# Editing a minibinder against a Planctomycetales HPt domain

The target was an HPt domain-containing protein from Planctomycetales.

Target sequence: MSELTVMRGYVYSSLGTDLDLGELVELFVSEIPARVAKLEEAWDSRDWDSLGRAAHQLKGAAGSYGFEELTPSLRKLDHSVRMEKPEEEIDEALAEARELCSRVRASGPE

Starting binder: SERMRRVRRLLRRFLRYLRRYYKQNGESVEDFEDAIEVFFDILGLSPEEAEELIEEFEEEFEEVIEVIEEQQ

Folding the sequences together gives this model.
């Protein structure tokens, strides 16, 4: 049970098998840790403008780069900041987004 | 330069893909703009280089935007 929960599996791009665009997806994935760090830095500083803009940009880009699975969590984070939800709710949304982003990979499962 | 030649090749292919993607998946112009801004960022383009590409590919960018707006 707990092993299966920990091994949820990776999130792959629907573009990852395209010989030409796979190169671009690899670059996007390599930048995800830095983008998550920017979200966390904005949260630590309570810089809501920066957090909201960064979450919104990542949400908009994720779908276009073939990571539609990330969009609901990033939208929730973006929405929570824009609607001025309690900090606890913003923190929960950020934690969910961070966990999902940690499982993103460029290459497919095969 | 070899670098910018590669960047142009990638951008042309990405825009062709996005035109098809947005034709089938209703997203906003803002989402497209975010994807392009990320493209410039992850490829390490200077503001001057990004502006040159926007001007060079103006027609291709407009075609994607038109597709998005037709889905609205």
């Amino acid at each position: 049970m707990s092993e299966l929960t920990v091994m949820r599996g990776y999130v792959y791009s629907s573009l990852g098998t395209d010989l030409d665009l796979g190169e671009l997806v690899e670059l996007f994935v390599s930048e995800i840790p830095a983008r998550v760090a920017k979200l966390e830095e904005a949260w630590d500083s309570r810089d809501w403008d920066s957090l909201g803009r960064a979450a919104h940009q990542l949400k908009g880009a994720a779908g276009s780069y073939g990571f539609e699975e990330l969009t609901p969590s990033l939208r929730k984070l973006d929405h929570s900041v824009r609607m001025e939800k309690p900090e606890e709710e913003i923190d929960e949304a950020l934690a969910e987004a961070r966990e999902l982003c940690s499982r993103v990979r460029a290459s497919g499962p095969e | 330069s070899e670098r910018m030649r590669r960047v142009r090749r990638l951008l042309r292919r990405f825009l062709r893909y996005l035109r098809r993607y947005y034709k089938q998946n209703g997203e906003s112009v803002e989402d497209f703009e975010d994807a392009i801004e990320v493209f410039f960022d992850i490829l390490g383009l200077s503001p001057e280089e990004a502006e040159e590409l926007i001007e060079e590919f103006e027609e291709e960018f407009e075609e994607v935007i038109e597709v998005i707006e037709e889905q609205q």

All structures and binding outcomes here were computed, not measured.

## Tyrosine 17 to phenylalanine, valine 38 to leucine, isoleucine 42 to threonine

In the binder's first helix, Tyr17 lay against target Leu15 and Leu21. In the second, Val38 nestled among target Phe28, Arg35, Gln57, Ala61 and Tyr65, and Ile42 met target Leu27, Phe28 and Glu31. Against the starting design, the edits were predicted to give a much poorer binder.

Leu38 kept only target Tyr65, Thr42 kept only target Leu27, and Phe17 shifted toward target Ser64. Thinner packing around target Phe28 was a plausible cause, though no edit could be singled out.

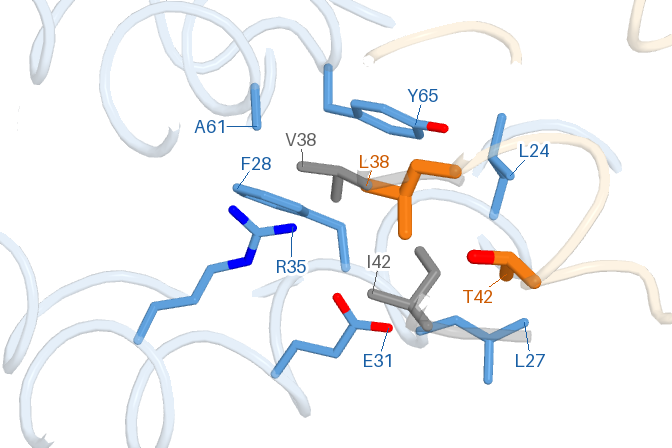
Valine 38 to leucine and isoleucine 42 to threonine near target Leu27, Phe28 and Tyr65, with old side chains gray, new ones orange and target residues blue. Here and below, any dashes link polar atoms that lie close in one sampled model; the discussion ignores those that don't recur across predictions.

## Tyrosine 22 to valine, valine 38 to methionine, isoleucine 42 to glutamate

The binder's Tyr22 hydrogen-bonded to target Ser64, while Val38 and Ile42 shared target Phe28. With these edits, predicted binding held steady, and the start remained the incumbent, or best design so far.

Val22 had no lasting contact, but Met38 preserved valine's contacts and reached target Leu58. Glu42 retained much of isoleucine's packing and formed a salt bridge with target Arg35. Gains may have offset losses.

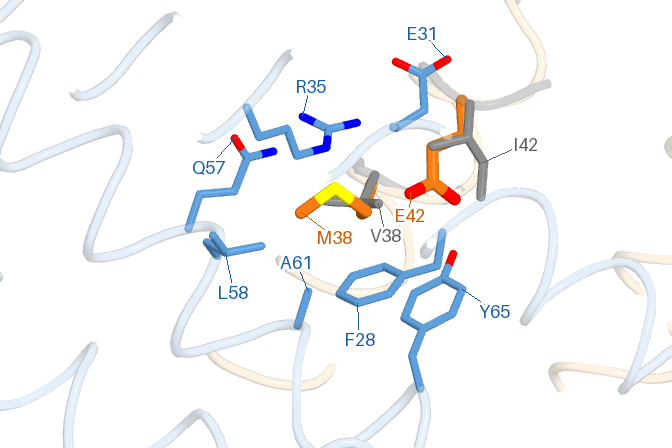
Valine 38 to methionine and isoleucine 42 to glutamate, with target Phe28, Arg35 and Leu58.

## Arginine 13 to asparagine, valine 38 to serine, phenylalanine 39 to serine

The binder's Arg13 paired with target Asp20, Val38 occupied its niche, and Phe39 rested on target Leu24. This design fell far below the incumbent in the prediction.

The complex could not be modelled reliably, so new contacts were unknown. Small polar side chains probably supplied too little nonpolar surface, and a charge was lost as well.

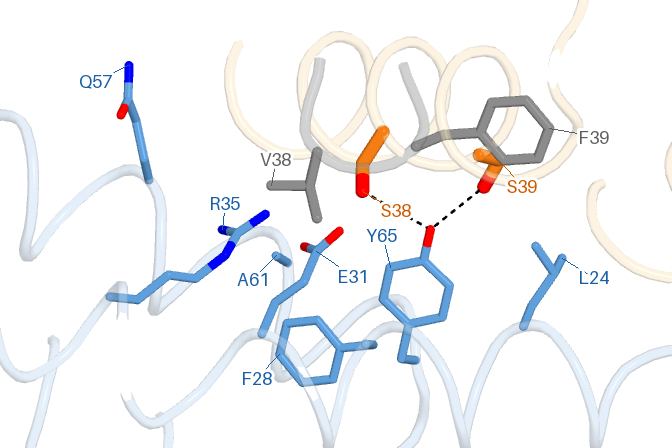
Valine 38 to serine and phenylalanine 39 to serine, with target Leu24, Phe28 and Tyr65.

## Leucine 10 to isoleucine, aspartate 41 to glutamate, phenylalanine 61 to isoleucine

The binder's Leu10 touched target Glu23, and Asp41 paired with target Arg35. Phe61, in the third helix, had no persistent target contact. Modelled binding rose, and this design became the incumbent.

Ile10 now met target Leu24, a more suitable nonpolar partner. The longer Glu41 kept the salt bridge and added a hydrogen bond to target Gln57, while Ile61 stayed off the interface. Any of the three could have contributed.

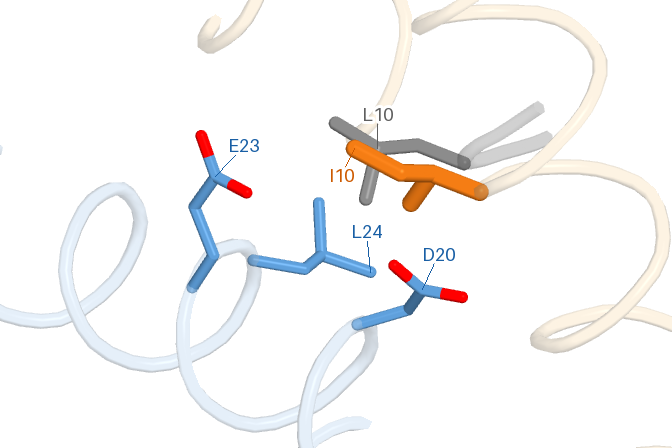
Leucine 10 to isoleucine, with target Asp20, Glu23 and Leu24.

## Arginine 13 to lysine, phenylalanine 14 to tryptophan, phenylalanine 39 to methionine

The incumbent's Arg13 paired with target Asp18, Phe14 lay against target Leu21, Leu24 and Tyr65, and Phe39 adjoined target Leu24. Under this variant, the computed interaction was strongly disfavoured.

Lys13 bridged to target Asp18 and Asp20, and Met39 kept its predecessor's contacts. Trp14 hydrogen-bonded to the backbone of target Ser64, but it and binder Tyr17 both lost target Leu21. The larger ring may have disturbed the packing, although it was never tested alone.

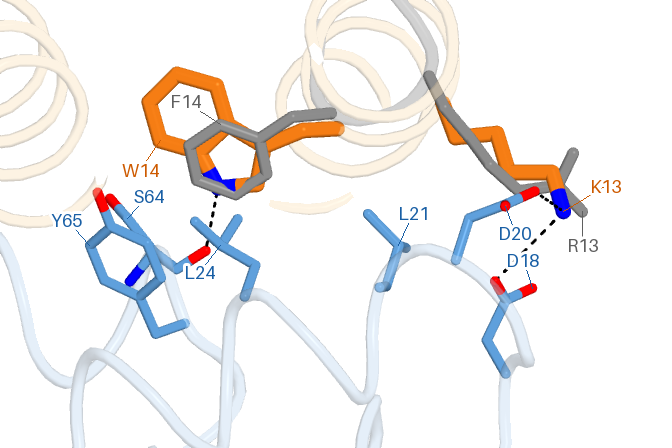
Phenylalanine 14 to tryptophan and arginine 13 to lysine, with target Asp18, Asp20, Leu21 and Ser64.

## Arginine 9 to lysine, aspartate 31 to phenylalanine, glutamate 41 to serine

The binder's Arg9, Asp31 and Glu41 formed salt bridges with target Asp20, Lys59 and Arg35, respectively. Against the incumbent, the edits were predicted to leave a poorer binder.

Lys9 kept its bridge, Phe31 traded charge pairing for packing on target His56 and Lys59, and Ser41 lost touch with the target. Serine's short reach and lack of charge offered one likely explanation.

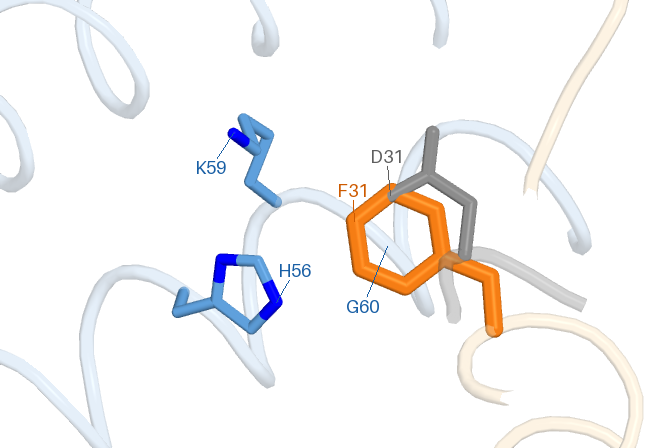
Aspartate 31 to phenylalanine, with target His56, Lys59 and Gly60.

## Alanine 35 to proline

The backbone of the binder's Ala35, in the second helix, hydrogen-bonded to target Tyr65. With proline there, predicted binding weakened sharply.

That bond survived and Pro35 touched target Ser64, but binder Asp31 lost its salt bridge to target Lys59. Proline cannot donate a backbone hydrogen bond, so it probably strained the helix.

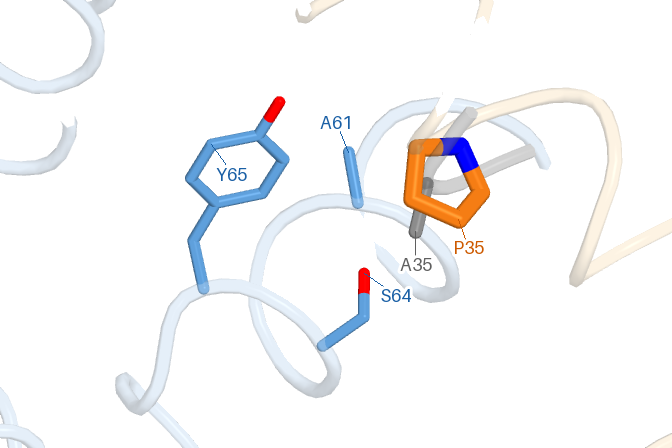
Alanine 35 to proline, with target Ala61, Ser64 and Tyr65.

## Arginine 16 to glutamine

The binder's Arg16, in the first helix, made no sustained contact with the target. The modelled design performed like the incumbent, which was retained.

Gln16 also stayed clear of the target, presumably why removing the charge mattered little.

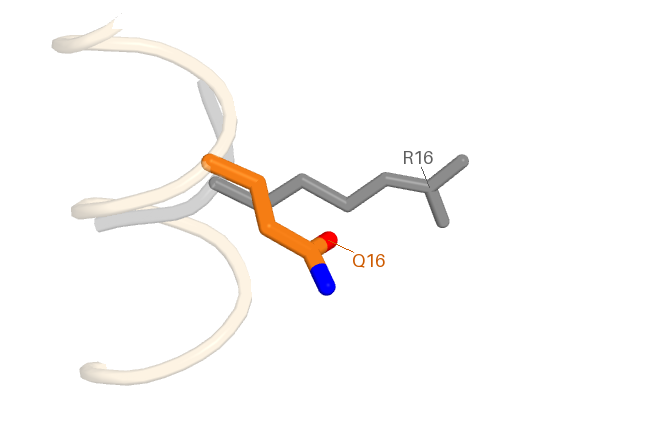
Arginine 16 to glutamine, with no target residue near enough to draw.

## Isoleucine 42 to histidine

The incumbent's Ile42 sat among target Leu24, Leu27, Phe28, Glu31 and Tyr65. Computed binding dropped steeply with this edit.

His42 hydrogen-bonded to target Glu31 and Tyr65, but both it and binder Phe14 lost target Leu24, and binder Tyr17 lost target Leu21. Since glutamate had been tolerated here alongside other edits, the rigid ring seemed a likelier problem than polarity alone.

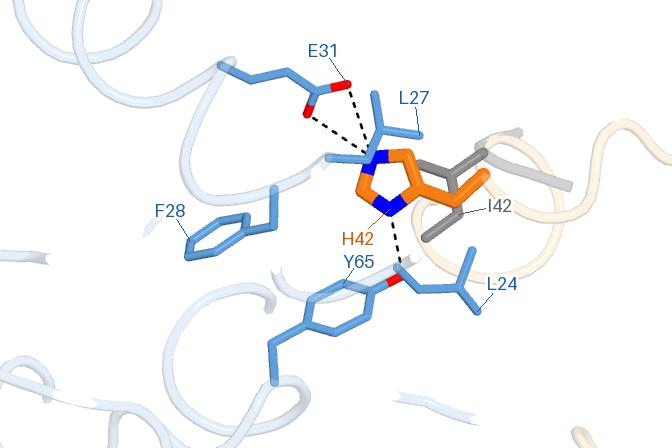
Isoleucine 42 to histidine, with the old binder overlaid on the new pose, near target Leu24, Glu31 and Tyr65.

## Arginine 9 to tyrosine, aspartate 31 to glutamine, leucine 43 to methionine

The binder's Arg9 and Asp31 paired with target Asp20 and Lys59, and Leu43 touched target Leu27. Under this variant, the predicted interaction was essentially unaffected, and the incumbent stood.

Tyr9 hydrogen-bonded to target Asp20, Gln31 still lay on target Gly60, and Met43 kept target Leu27. Neither salt bridge appeared indispensable.

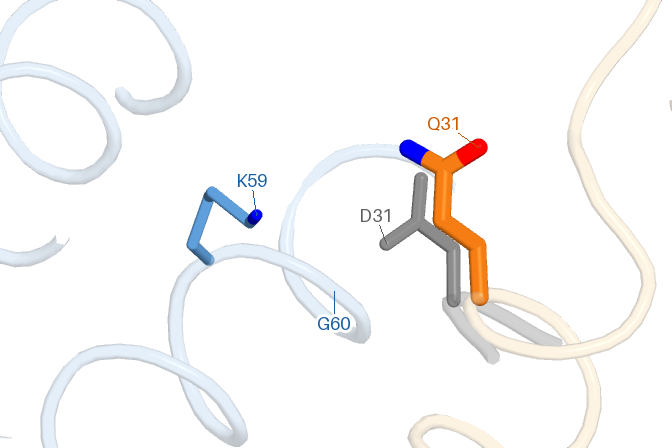
Aspartate 31 to glutamine, with target Lys59 and Gly60.

## Leucine 18 to phenylalanine

The binder's Leu18, in the first helix, rested against target Ser64. Against the incumbent, phenylalanine was predicted to make a far poorer binder.

Phe18 still touched that serine, but binder Tyr22 lost its hydrogen bond to it, and binder Tyr21 left target Gly63 and Glu68. The ring probably crowded its neighbours away from a closely fitting surface.

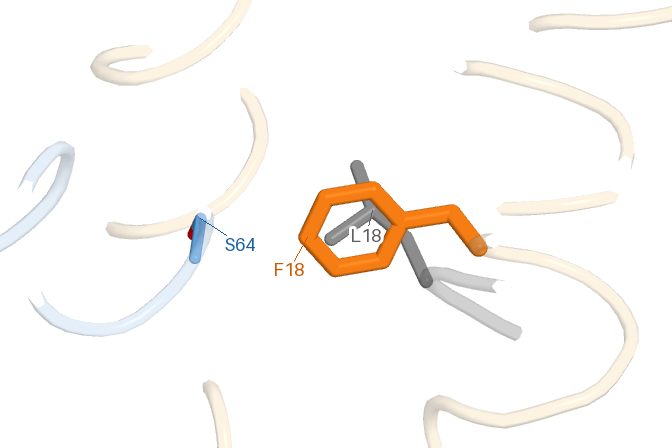
Leucine 18 to phenylalanine, with target Ser64.

## Aspartate 34 to histidine

The binder's Asp34, in the second helix, lay over target Gln57 and Gly60. With histidine, modelled binding held steady, and the edit was not kept.

His34 preserved those contacts and reached target His56, suggesting room for a ring but little benefit from one.

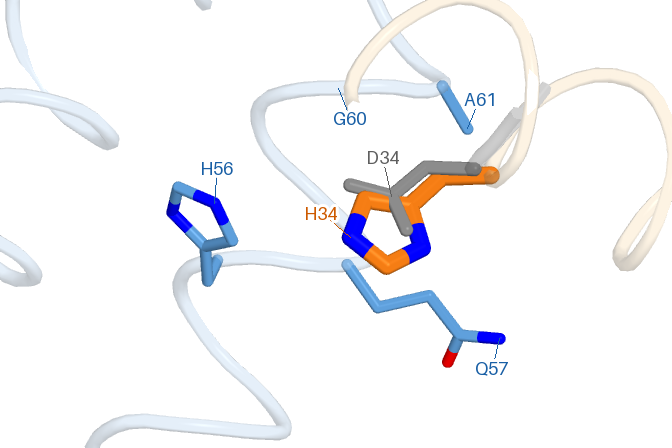
Aspartate 34 to histidine, with target His56, Gln57 and Gly60.

## Arginine 6 to alanine

Early in the first helix, the binder's Arg6 formed a salt bridge with target Glu23. The design roughly matched the incumbent in the prediction and did not replace it.

Ala6 no longer reached the target. Salt bridges at an interface's edge compete with water, which may explain the small cost.

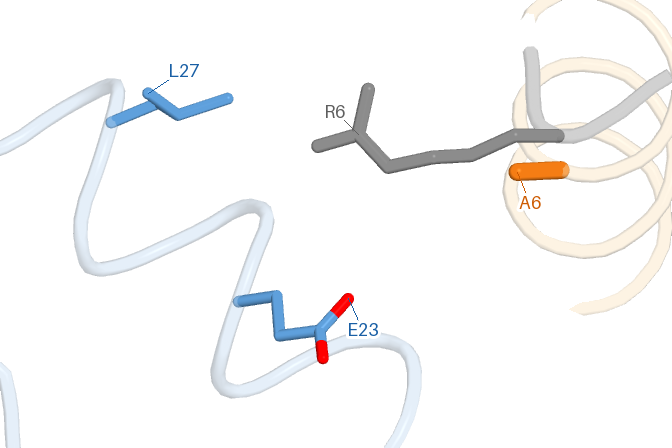
Arginine 6 to alanine, with target Glu23 and Leu27.

## Arginine 13 to isoleucine, glutamate 27 to glutamine, isoleucine 42 to tryptophan

The binder's Arg13 and loop residue Glu27 paired with target Asp18 and Arg75, while Ile42 occupied the patch around target Leu24 and Phe28. Computed binding fell far below the incumbent's.

Both salt bridges vanished, although Gln27 hydrogen-bonded to the backbone of target Gly60. Trp42 lost target Leu24, as histidine had. A poorly fitting ring was again plausible, but the lost charges could also have mattered.

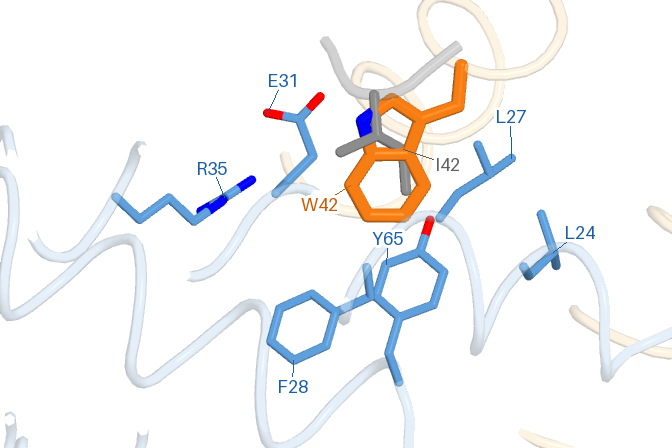
Isoleucine 42 to tryptophan, with target Leu24, Leu27, Phe28 and Tyr65.

## Glutamate 27 to lysine

In the loop between the first two helices, the binder's Glu27 paired with target Arg75. Under the lysine variant, the predicted interaction was favoured, and this design became the incumbent.

Lys27 bridged to target Glu68 instead. Binder Glu30 gained a hydrogen bond to target His56, while binder Asp31 lost its bridge to target Lys59. A positive charge near target Glu68 apparently seated the loop better.

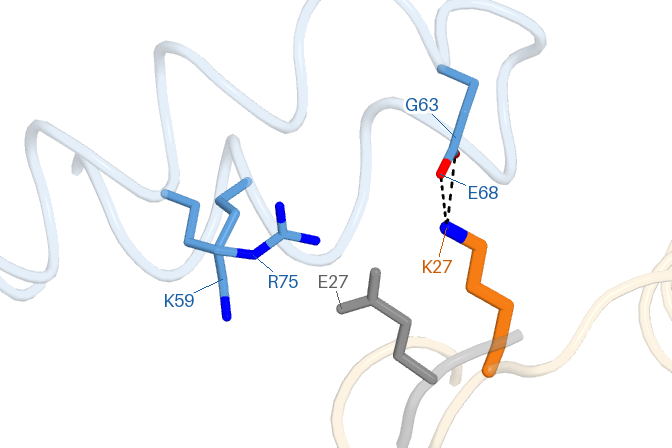
Glutamate 27 to lysine, with target Lys59, Glu68 and Arg75.

## Aspartate 34 to alanine

The binder's Asp34 now touched target Gln57, Gly60 and Ala61. Against the incumbent, alanine was predicted to leave binding about the same, and it was not adopted.

Ala34 kept all these contacts. Together with the histidine result, this suggested that the carboxylate contributed little.

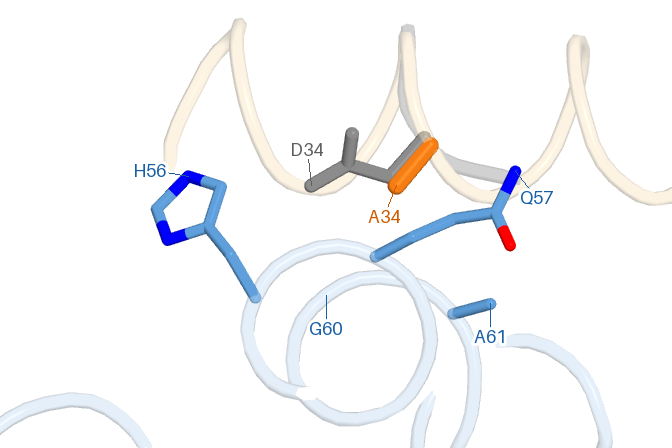
Aspartate 34 to alanine, with target Gln57, Gly60 and Ala61.

## What the target wants from a binder

The best design combined leucine 10 to isoleucine, aspartate 41 to glutamate, phenylalanine 61 to isoleucine and glutamate 27 to lysine. Its interface was modelled with confidence, and it was predicted to bind far better than the start.

Final binder: SERMRRVRRILRRFLRYLRRYYKQNGKSVEDFEDAIEVFFEILGLSPEEAEELIEEFEEEIEEVIEVIEEQQ

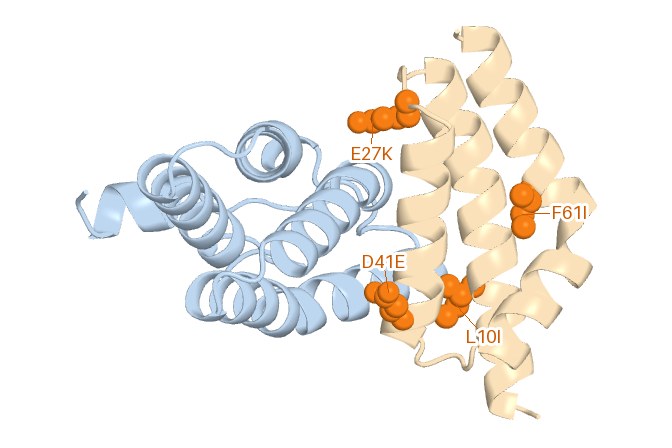
The final complex, with the target pale blue, the binder pale orange and side chains changed from the start as orange spheres.

The predictions favoured a closely fitted nonpolar core, with binder Ile10, Phe14, Tyr17, Val38, Phe39 and Ile42 covering the patch formed by target Leu21, Leu24, Phe28 and Tyr65. Around it, they favoured long charged side chains: binder Lys27 for target Glu68 and, with less direct evidence, binder Glu41 for target Arg35 and Gln57. Binder positions 6, 16 and 34 tolerated change, as did 9, 31 and 43 in one combination.

The clearest things to avoid in the binder were phenylalanine at 18, proline at 35 and histidine at 42. Tryptophan at 14 or 42 and serine at 38, 39 or 41 were also suspect, though tested only in groups. Throughout, new hydrogen bonds did not rescue predicted binding when the core packing slipped.